# Reshaping a nanobody interface on a transglutaminase domain-containing protein

The target, a transglutaminase domain-containing protein from Lachnospiraceae (possibly a single domain of it): MVPGFSGDMEEVNAFARYVYQNYDYTGRLLLSYLPSNVQGQYILQVRLDNPGEIYRMQEAVESELIRFSRTLDGMAERDKVIAINGWIAANAVYDTTLEKSSCYSNIMEGTSTCNGYARAFLALCSYSGIICENVRGYTDGKLHMWNRVKLGDGWEYVDVTWNSMAGSDRWLLVLEARMRMDHVW

The starting nanobody, numbered sequentially along the chain: QVQLVESGGGLVQAGGSLRLSCAASGRSISTYKMAWFRQAPGKEREFVAAVSTKGRTGYADSVKGRFTISRDNAKNTVFLQMNSLKPEDTAVYYCAALSFRLYGGSPNVERYWGQGTQVTVSS

In silico complex, binder last:
């Protein structure tokens, strides 16, 4: 039996978020919460239904993320963000089947939901040394996910999904007040 | 450096079909995401459909199941097959090409638009 991470519910939730953010580029990780033999403690298990395929997919997307990020070396951070937004927006289309939500599907297959766009953007920022977060909220009453980046002492917002669909950069590095005009969180 | 020319628009009765073509010149579309947008009088331009360089397609909810985008890179042409047309589909339809490039280490998003073709759906 493969040992899992254990802790109280808050600790396992924190570890689950860490795993999703840092190790789930493929969207193929299966997470299970199991009670331990210690009351109030839980075990977080990560399972792979096809480890060989998942490892190959992870390596492939990581290689592409690294390759593009290295082309940005030497740029100012703001220019790197502009490049990351532009590259993702030019290479992917929104998945209207709502089945493709991973960084892998966005980067390697050219299609994803807003989750895949935000995850791809976060991953590229990470490889490019830019502090970035996913932001989850609502647009027109529908669940949506986008990003914010820390440039200097401030946060600026990016919605690559909407930029890609609009064919413009209307939601690139906008201040919070502007973002809240059409995004709720 | 990319010129896009739409054709195939016209007048059609509700329930009918129409096929739009977008002929590209100047560069191969193989490295471009291709899309269709439309604009009705007094309204903002809205997204209709897109196809990635890898052939993945996406559609606006209002046209899903009725419209099909496709690309023929060998002919440097993009198509929009429009079936079960409704009066609400009346608009000028624009072809667009999108690519990302670095010029001297500076990011550049190339966006090219056609002149548009009118589609009118009568009730």
């Amino acid at each position: 039996m493969v040992p899992g991470f254990s802790g109280d519910m808050e600790e396992v939730n924190a570890f689950a978020r860490y795993v999703y953010q840092n190790y789930d580029y493929t969207g193929r990780l299966l997470l299970s919460y199991l009670p331990s033999n210690v009351q109030g403690q839980y075990i977080l298990q990560v399972r792979l239904d096809n480890p060989g395929e998942i490892y190959r997919m992870q390596e492939a997307v990581e290689s592409e993320l690294i390759r593009f990020s290295r082309t940005l070396d030497g740029m100012a951070e703001r220019d790197k963000v502009i490049a990351i937004n532009g590259w993702i927006a030019a290479n992917a289309v929104y998945d209207t089947t709502l089945e493709k939500s991973s960084c892998y599907s966005n980067i390697m297959e050219g299609t994803s939901t807003c989750n895949g766009y935000a995850r791809a953007f976060l991953a590229l920022c990470s490889y490019s040394g830019i502090i970035c977060e996913n932001v989850r909220g609502y647009t027109d009453g529908k669940l949506h996910m986008w990003n914010r980046v820390k440039l200097g002492d401030g946060w600026e917002y990016v919605d690559v999904t909407w930029n890609s669909m609009a064919g413009s950069d209307r939601w690139l590095l906008v201040l919070e007040a502007r973002m809240r005009m059409d995004h709720v969180w | 450096q990319v010129q896009l020319v739409e054709s195939g628009g016209g007048l059609v009765q509700a329930g009918g079909s129409l096929r739009l073509s977008c002929a590209a010149s100047g560069r191969s579309i193989s490295t471009y995401k291709m899309a269709w947008f439309r604009q009705a009088p007094g309204k903002e331009r809205e997204f209709v459909a897109a196809v990635s360089t890898k052939g993945r397609t996406g559609y606006a909810d209002s046209v899903k199941g009725r419209f099909t985008i496709s690309r023929d890179n060998a002919k440097n042409t993009v198509f929009l097959q429009m079936n079960s047309l409704k009066p609400e589909d009346t608009a000028v339809y624009y072809c667009a090409a999108l690519s990302f490039r670095l010029y001297g280490g500076s990011p550049n998003v190339e966006r090219y638009w056609g002149q548009g073709t009118q589609v009118t759906v009568s009730s």

The site combines a largely nonpolar helical surface, including target Phe68, Ala83 and Trp87, with loops around target Val93, Gly110 and Gly167. The binder's CDR3 covers the helices, while CDR1, CDR2 and some framework residues reach mainly toward the loops. All structures and effects on binding here are computed, not measured. Each step substitutes binder residues in the working design, the best so far, and is judged against it.

## CDR1, CDR2 and the target loops

Step 1 is Lys33Leu in CDR1, and the prediction is greatly impaired binding. The lysine hydrogen-bonds to target Ser164 and the backbone of Ala89 and Ala92, and lies against Ala90 and Val93. With leucine, the binder cannot be placed reliably. Leucine's side chain donates no hydrogen bonds, so losing this network is the likely cause. Lys33 stays.

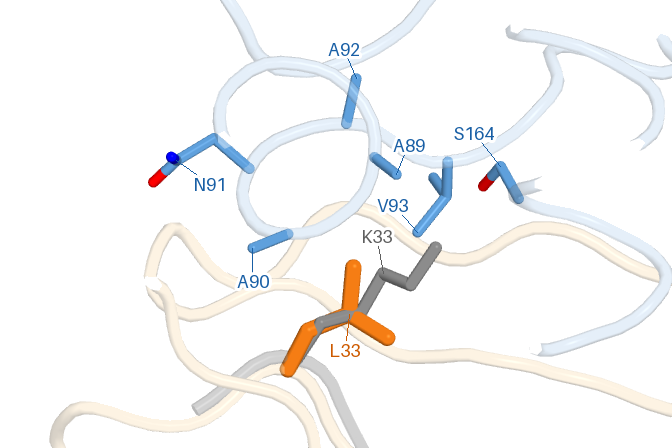
Lys33Leu near target Ala89, Ala92 and Ser164, with the old side chain gray, the new one orange and target residues blue. The close-ups each come from a single predicted structure, whose polar contacts are dashed; a bond that most other predictions lack is treated as absent in the text.

Step 2, Arg56Val in CDR2 with Val109Gln in CDR3, appears in the model to impair binding. Arg56 rests against target Gly110 and Thr111, close to the like charge of target Lys100. Valine removes that charge and meets target Val93 and Thr111, while binder Lys54 loses contact with target Met108. Gln109 touches target Gly86 just as valine does. Relieving the apparent repulsion is not enough in this pair, and both substitutions are dropped.

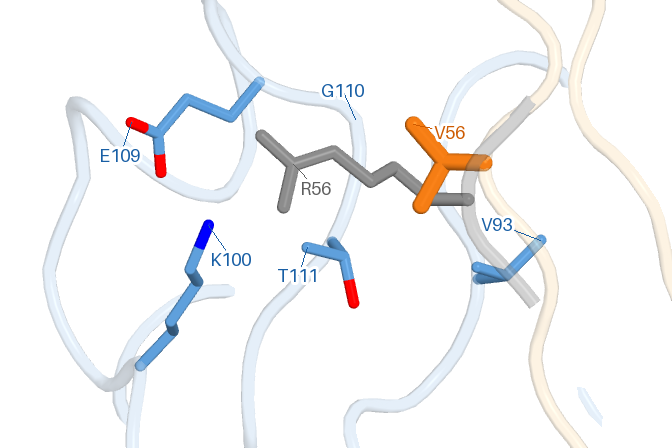
Arg56Val near target Val93, Lys100, Gly110 and Thr111.

For step 3, Lys54Tyr with Gly58Leu, both in CDR2, predicted binding suffers badly. Lys54 lies along target Met108 and Glu109, and Gly58 grazes target Val93 and Tyr94. The variant has no dependable modelled position. Either bulky replacement could crowd the interface, and neither is kept.

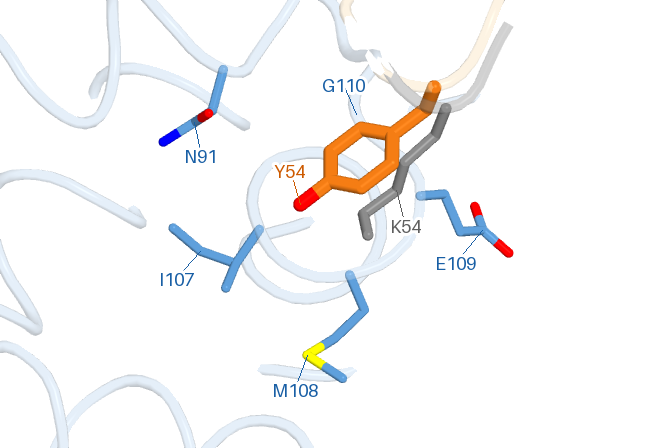
Lys54Tyr beside target Ile107, Met108 and Glu109.

Step 4 combines Lys33Arg in CDR1 with Arg56Thr in CDR2, and the variant is expected to bind far less tightly. Its placement is uncertain. Arginine keeps the positive charge, but its broad, flat tip may not fit where lysine's compact amine reaches target Ala89, Ala92 and Ser164. The shortening of residue 56 beside target Thr111 could also be responsible. Both are set aside.

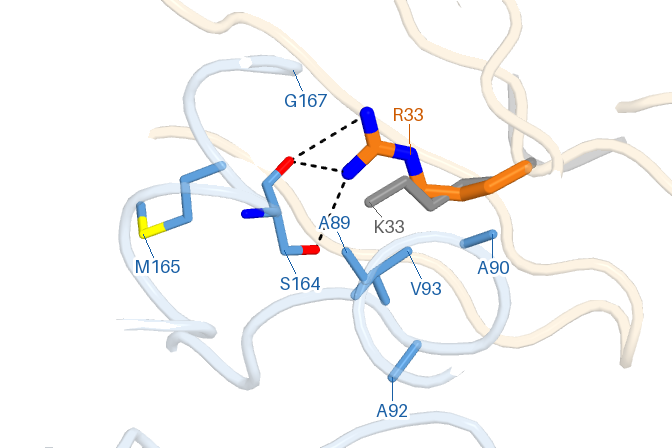
Lys33Arg among target Ala89, Ala92, Val93 and Ser164.

## CDR3 on the helices, CDR2 beside Val93

In step 5, Pro107Leu in CDR3, the modelled interaction is greatly weakened. Proline sits against target Ile82 and Ala83, whereas the leucine variant finds no convincing arrangement on the target. Both side chains are nonpolar, so proline's compactness or its restraint of the loop backbone probably matters. Proline remains.

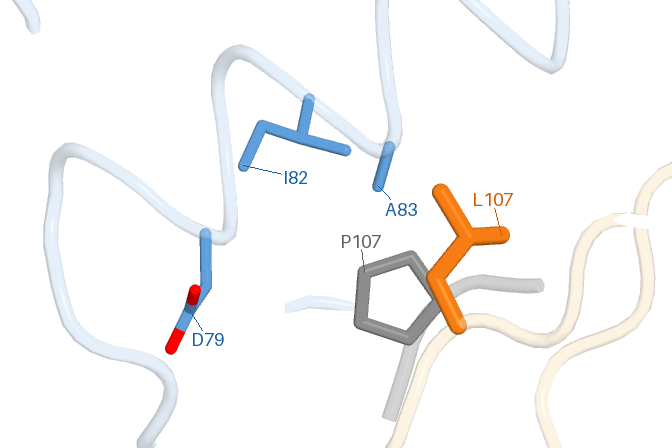
Pro107Leu next to target Asp79, Ile82 and Ala83.

After step 6, Ser52His in CDR2 with Val109Gln in CDR3, the binder shows a large predicted loss in affinity. Ser52 only brushes target Asn91, Val93 and Gly110, and Val109 touches target Gly86. The new complex is too uncertain to read. A histidine ring may be too large here, but Gln109 has already appeared in a losing pair. Neither carries forward.

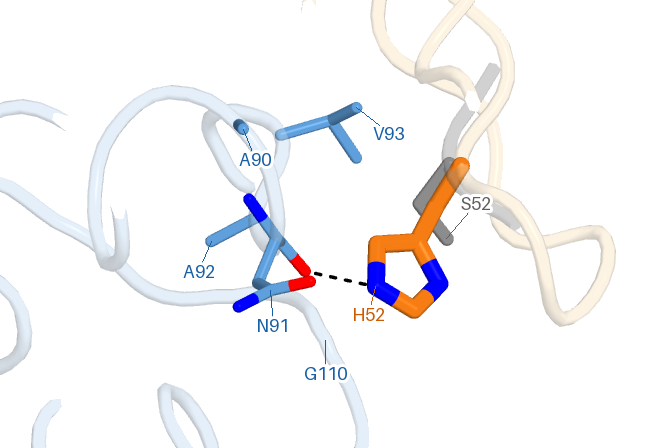
Ser52His near target Asn91, Val93 and Gly110.

Step 7 pairs Gly58Ser in CDR2 with Phe100Tyr in CDR3, and the prediction is improved binding. Where glycine hardly reaches the target, serine contacts target Val93 and hydrogen-bonds to the backbone of Tyr94. Tyrosine keeps phenylalanine's contacts with target Phe68, Ala83, Gly86 and Trp87. Binder Lys54 and Arg56 lose their respective contacts with target Met108 and Gly110. The new hydrogen bond is a plausible benefit, but this step cannot divide the credit. Both substitutions enter the working design.

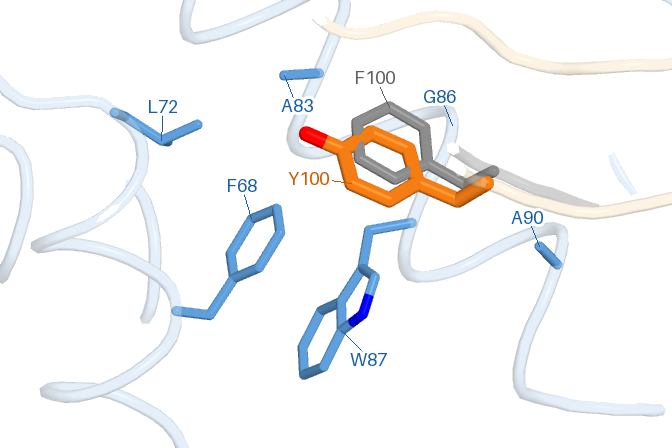
Phe100Tyr against target Phe68, Ala83, Gly86 and Trp87.

Step 8, Ala50Ser in CDR2 with Pro107Ile in CDR3, appears to impair modelled binding severely. Residue 50 skims target Val93 before and after. Isoleucine touches target Met75 and Ala83, as proline does in the working design. The contacts therefore do not explain the loss, though altered loop rigidity might. The pair is discarded.

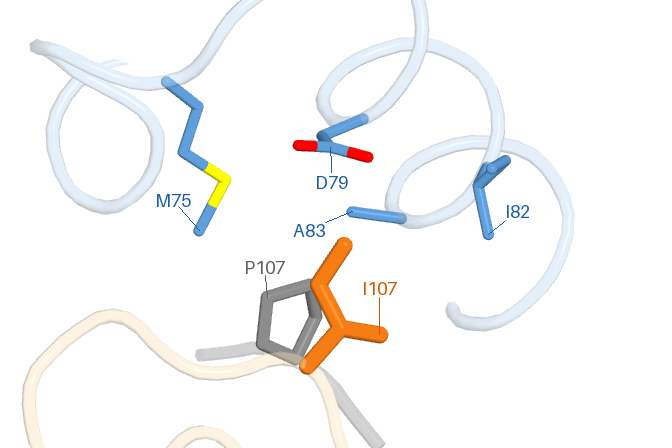
Pro107Ile beside target Met75, Ile82 and Ala83.

With step 9, Lys54Ala in CDR2 and Pro107Arg in CDR3, predicted binding suffers heavily. Lys54, by now only lightly touching target Ile107, Met108 and Glu109, gives way to an alanine with no consistent contact. Arginine leaves target Met75 and Ala83 and merely grazes Ile82. A long, charged side chain seems ill suited to this nonpolar patch, though Ala54 may contribute. Neither is retained.

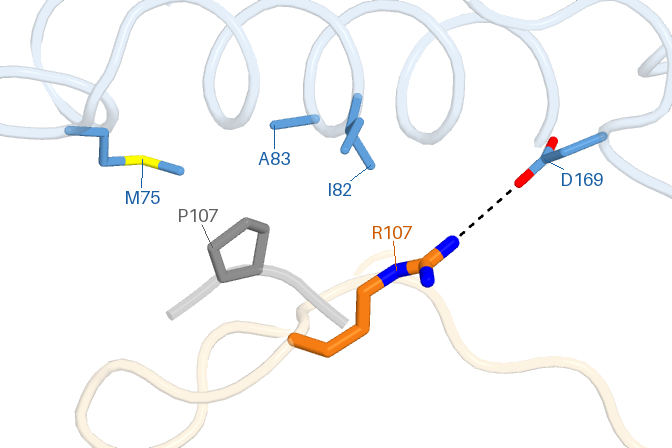
Pro107Arg near target Met75, Ile82 and Ala83.

Taken alone, Ser99Ala in CDR3, step 10, is expected to bind more tightly than the working design. Serine and alanine both make only glancing contact with target Ala90, so the contacts offer no explanation. Removing a poorly satisfied hydroxyl could help the loop settle, but that is conjecture. Ala99 is carried forward.

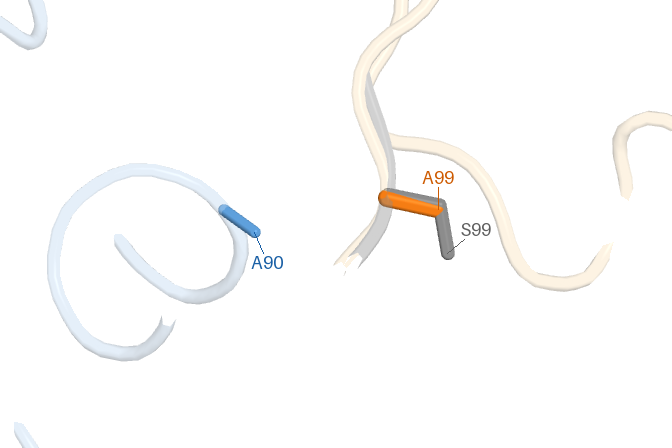
Ser99Ala beside target Ala90.

In step 11, the CDR3 reversal Tyr100Phe, the predicted interaction is weakened. Both rings contact target Phe68, Ala83 and Trp87, and phenylalanine adds Gly86. Elsewhere, binder framework Lys64 loses its hydrogen bond to target Thr96. This isolates one half of step 7 and shows that tyrosine is preferred in the current design. Its hydroxyl has no evident bonding partner on the target, so the benefit may be indirect. Tyr100 stays.

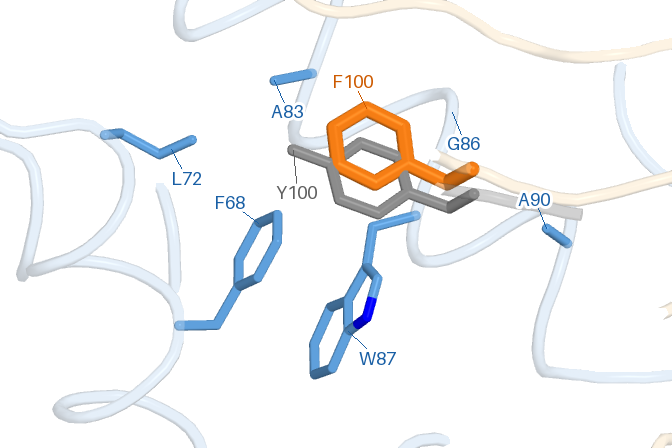
Tyr100Phe against target Phe68, Ala83, Gly86 and Trp87.

After step 12, Ser58Arg in CDR2 with Pro107Trp in CDR3, computed affinity falls sharply. The binder can no longer be positioned with confidence. Both changes put large side chains where small ones fit: serine bonded to the backbone of target Tyr94, and proline against target Met75 and Ala83. Either could disrupt the fit, and both are dropped.

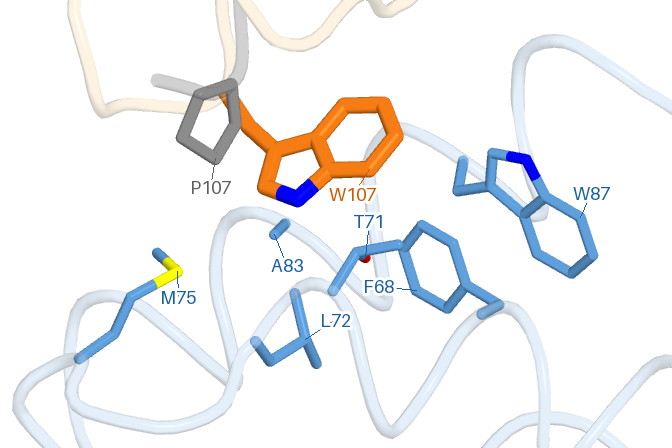
Pro107Trp near target Phe68, Met75, Ala83 and Trp87.

## Hydrogen bonds to the target backbone

Step 13 is Ser52Asn in CDR2, and the prediction is improved binding. Serine has only marginal contact with target Asn91, Val93 and Gly110. Asparagine hydrogen-bonds to the backbone of both Asn91 and Gly110 and rests against Val93. Its slightly longer side chain, ending in an amide that can donate and accept hydrogen bonds, seems to bridge the two stretches of target. Asn52 joins the working design.

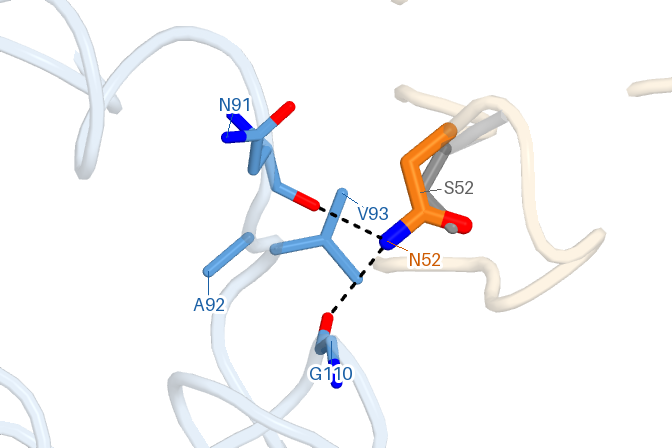
Ser52Asn among target Asn91, Val93 and Gly110.

Step 14, Asn52His with Ser58Trp in CDR2, appears in the model to impair binding drastically. No trustworthy arrangement emerges. Rings replace the two small polar residues that bond to the backbone of target Asn91, Gly110 and Tyr94. Crowding and lost hydrogen bonds are both plausible, at either position. The working design is unchanged.

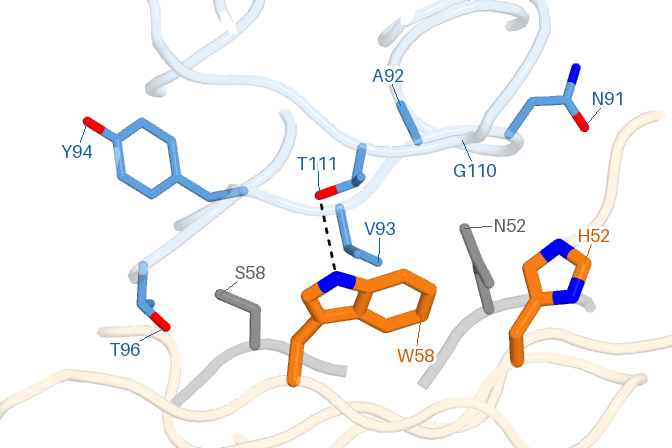
Ser58Trp and Asn52His near target Asn91, Val93, Tyr94 and Gly110.

For step 15, Thr57Ile in CDR2 with Arg111Trp in CDR3, predicted binding is essentially unaffected. Residue 57 brushes target Val93 and Tyr94 in either form. Arg111 forms a salt bridge with target Asp169, hydrogen-bonds to the backbone of Gly167 and touches Ser168. Tryptophan gives these up and lies against target Gly167, as binder Trp113 now does too, while binder Leu102 loses target Thr71. The new packing may offset the lost polar bonds. With no gain, neither substitution is adopted.

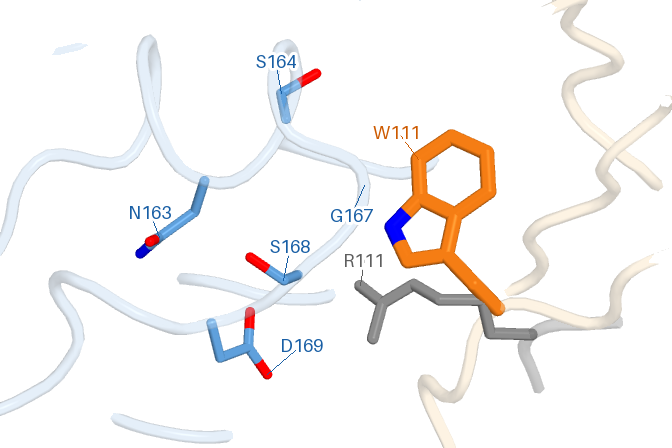
Arg111Trp beside target Gly167, Ser168 and Asp169.

Taken alone, Lys33Val in CDR1, step 16, is expected to bind far less tightly. Valine retains contact with target Ala90 but loses Val93 and the hydrogen bonds to Ala89, Ala92 and Ser164. Together with step 1, this suggests that a nonpolar side chain cannot stand in for lysine's reach and amine. Lys33 stays.

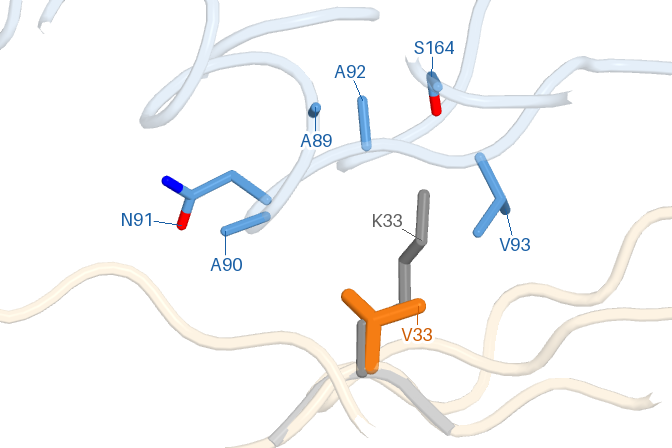
Lys33Val near target Ala89, Ala90, Ala92 and Ser164.

In step 17, Asn52Phe with Ser58Asn in CDR2, the predicted interaction is greatly weakened, and the binder's position is unresolved. Phenylalanine cannot reproduce asparagine's hydrogen bonds to target Asn91 and Gly110. Asn58 stays polar but may be too long for serine's place beside target Tyr94. Their effects cannot be separated, and neither is kept.

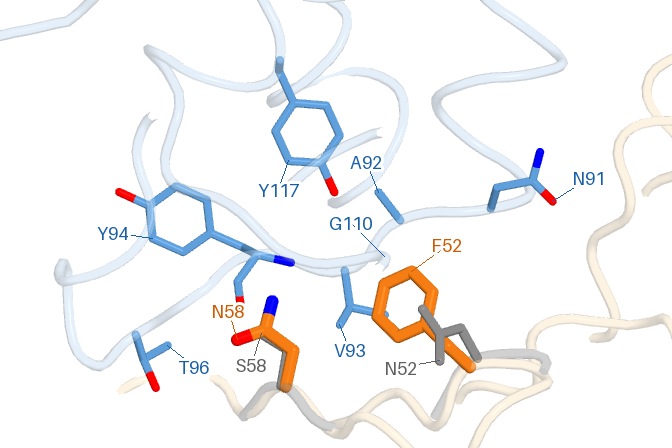
Asn52Phe and Ser58Asn, laid onto the earlier design's pose, near target Asn91, Val93, Tyr94 and Gly110.

## The whole interface

The best design comes from step 13 and carries Ser52Asn, Gly58Ser, Ser99Ala and Phe100Tyr: QVQLVESGGGLVQAGGSLRLSCAASGRSISTYKMAWFRQAPGKEREFVAAVNTKGRTSYADSVKGRFTISRDNAKNTVFLQMNSLKPEDTAVYYCAALAYRLYGGSPNVERYWGQGTQVTVSS

Its interface is modelled with confidence, and it is predicted to bind far better than the starting nanobody.

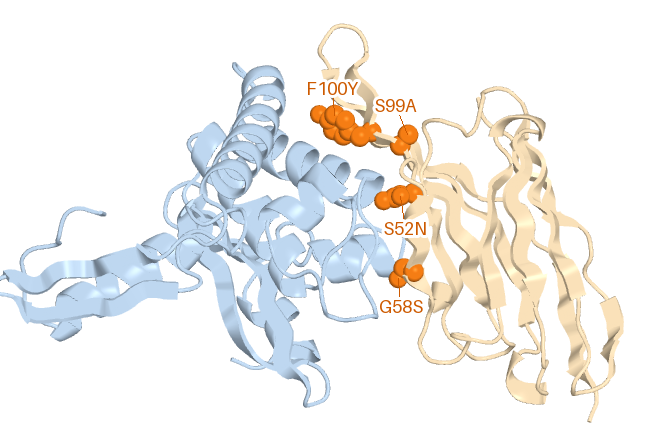
The final complex, with the target pale blue, the binder pale orange and side chains that differ from the start as orange spheres.

Along the target's central stretch, the predictions favor polar side chains that reach exposed backbone: binder Lys33 for target Ala89 and Ala92, Asn52 for target Asn91 and Gly110, and Ser58 for target Tyr94. Over the helices, they favor binder Tyr100 against target Phe68, Ala83 and Trp87, compact Pro107 against target Met75 and Ala83, and alanine over serine at binder position 99.

The framework also contributes, although no step tests it. Binder Phe37 and Phe47 cover target Met165, Glu44 pairs with target Arg170, and Arg45 and Lys64 hydrogen-bond to target Ala166 and Thr96, respectively. The salt bridge from binder Arg111 to target Asp169 looks replaceable.

The predictions argue against replacing binder Lys33 or Pro107, and against rings at position 52 or anything larger than serine at 58, though those last two cautions rest on paired substitutions. Overall, they favor small, well-placed hydrogen-bonding groups in CDR2 over added bulk.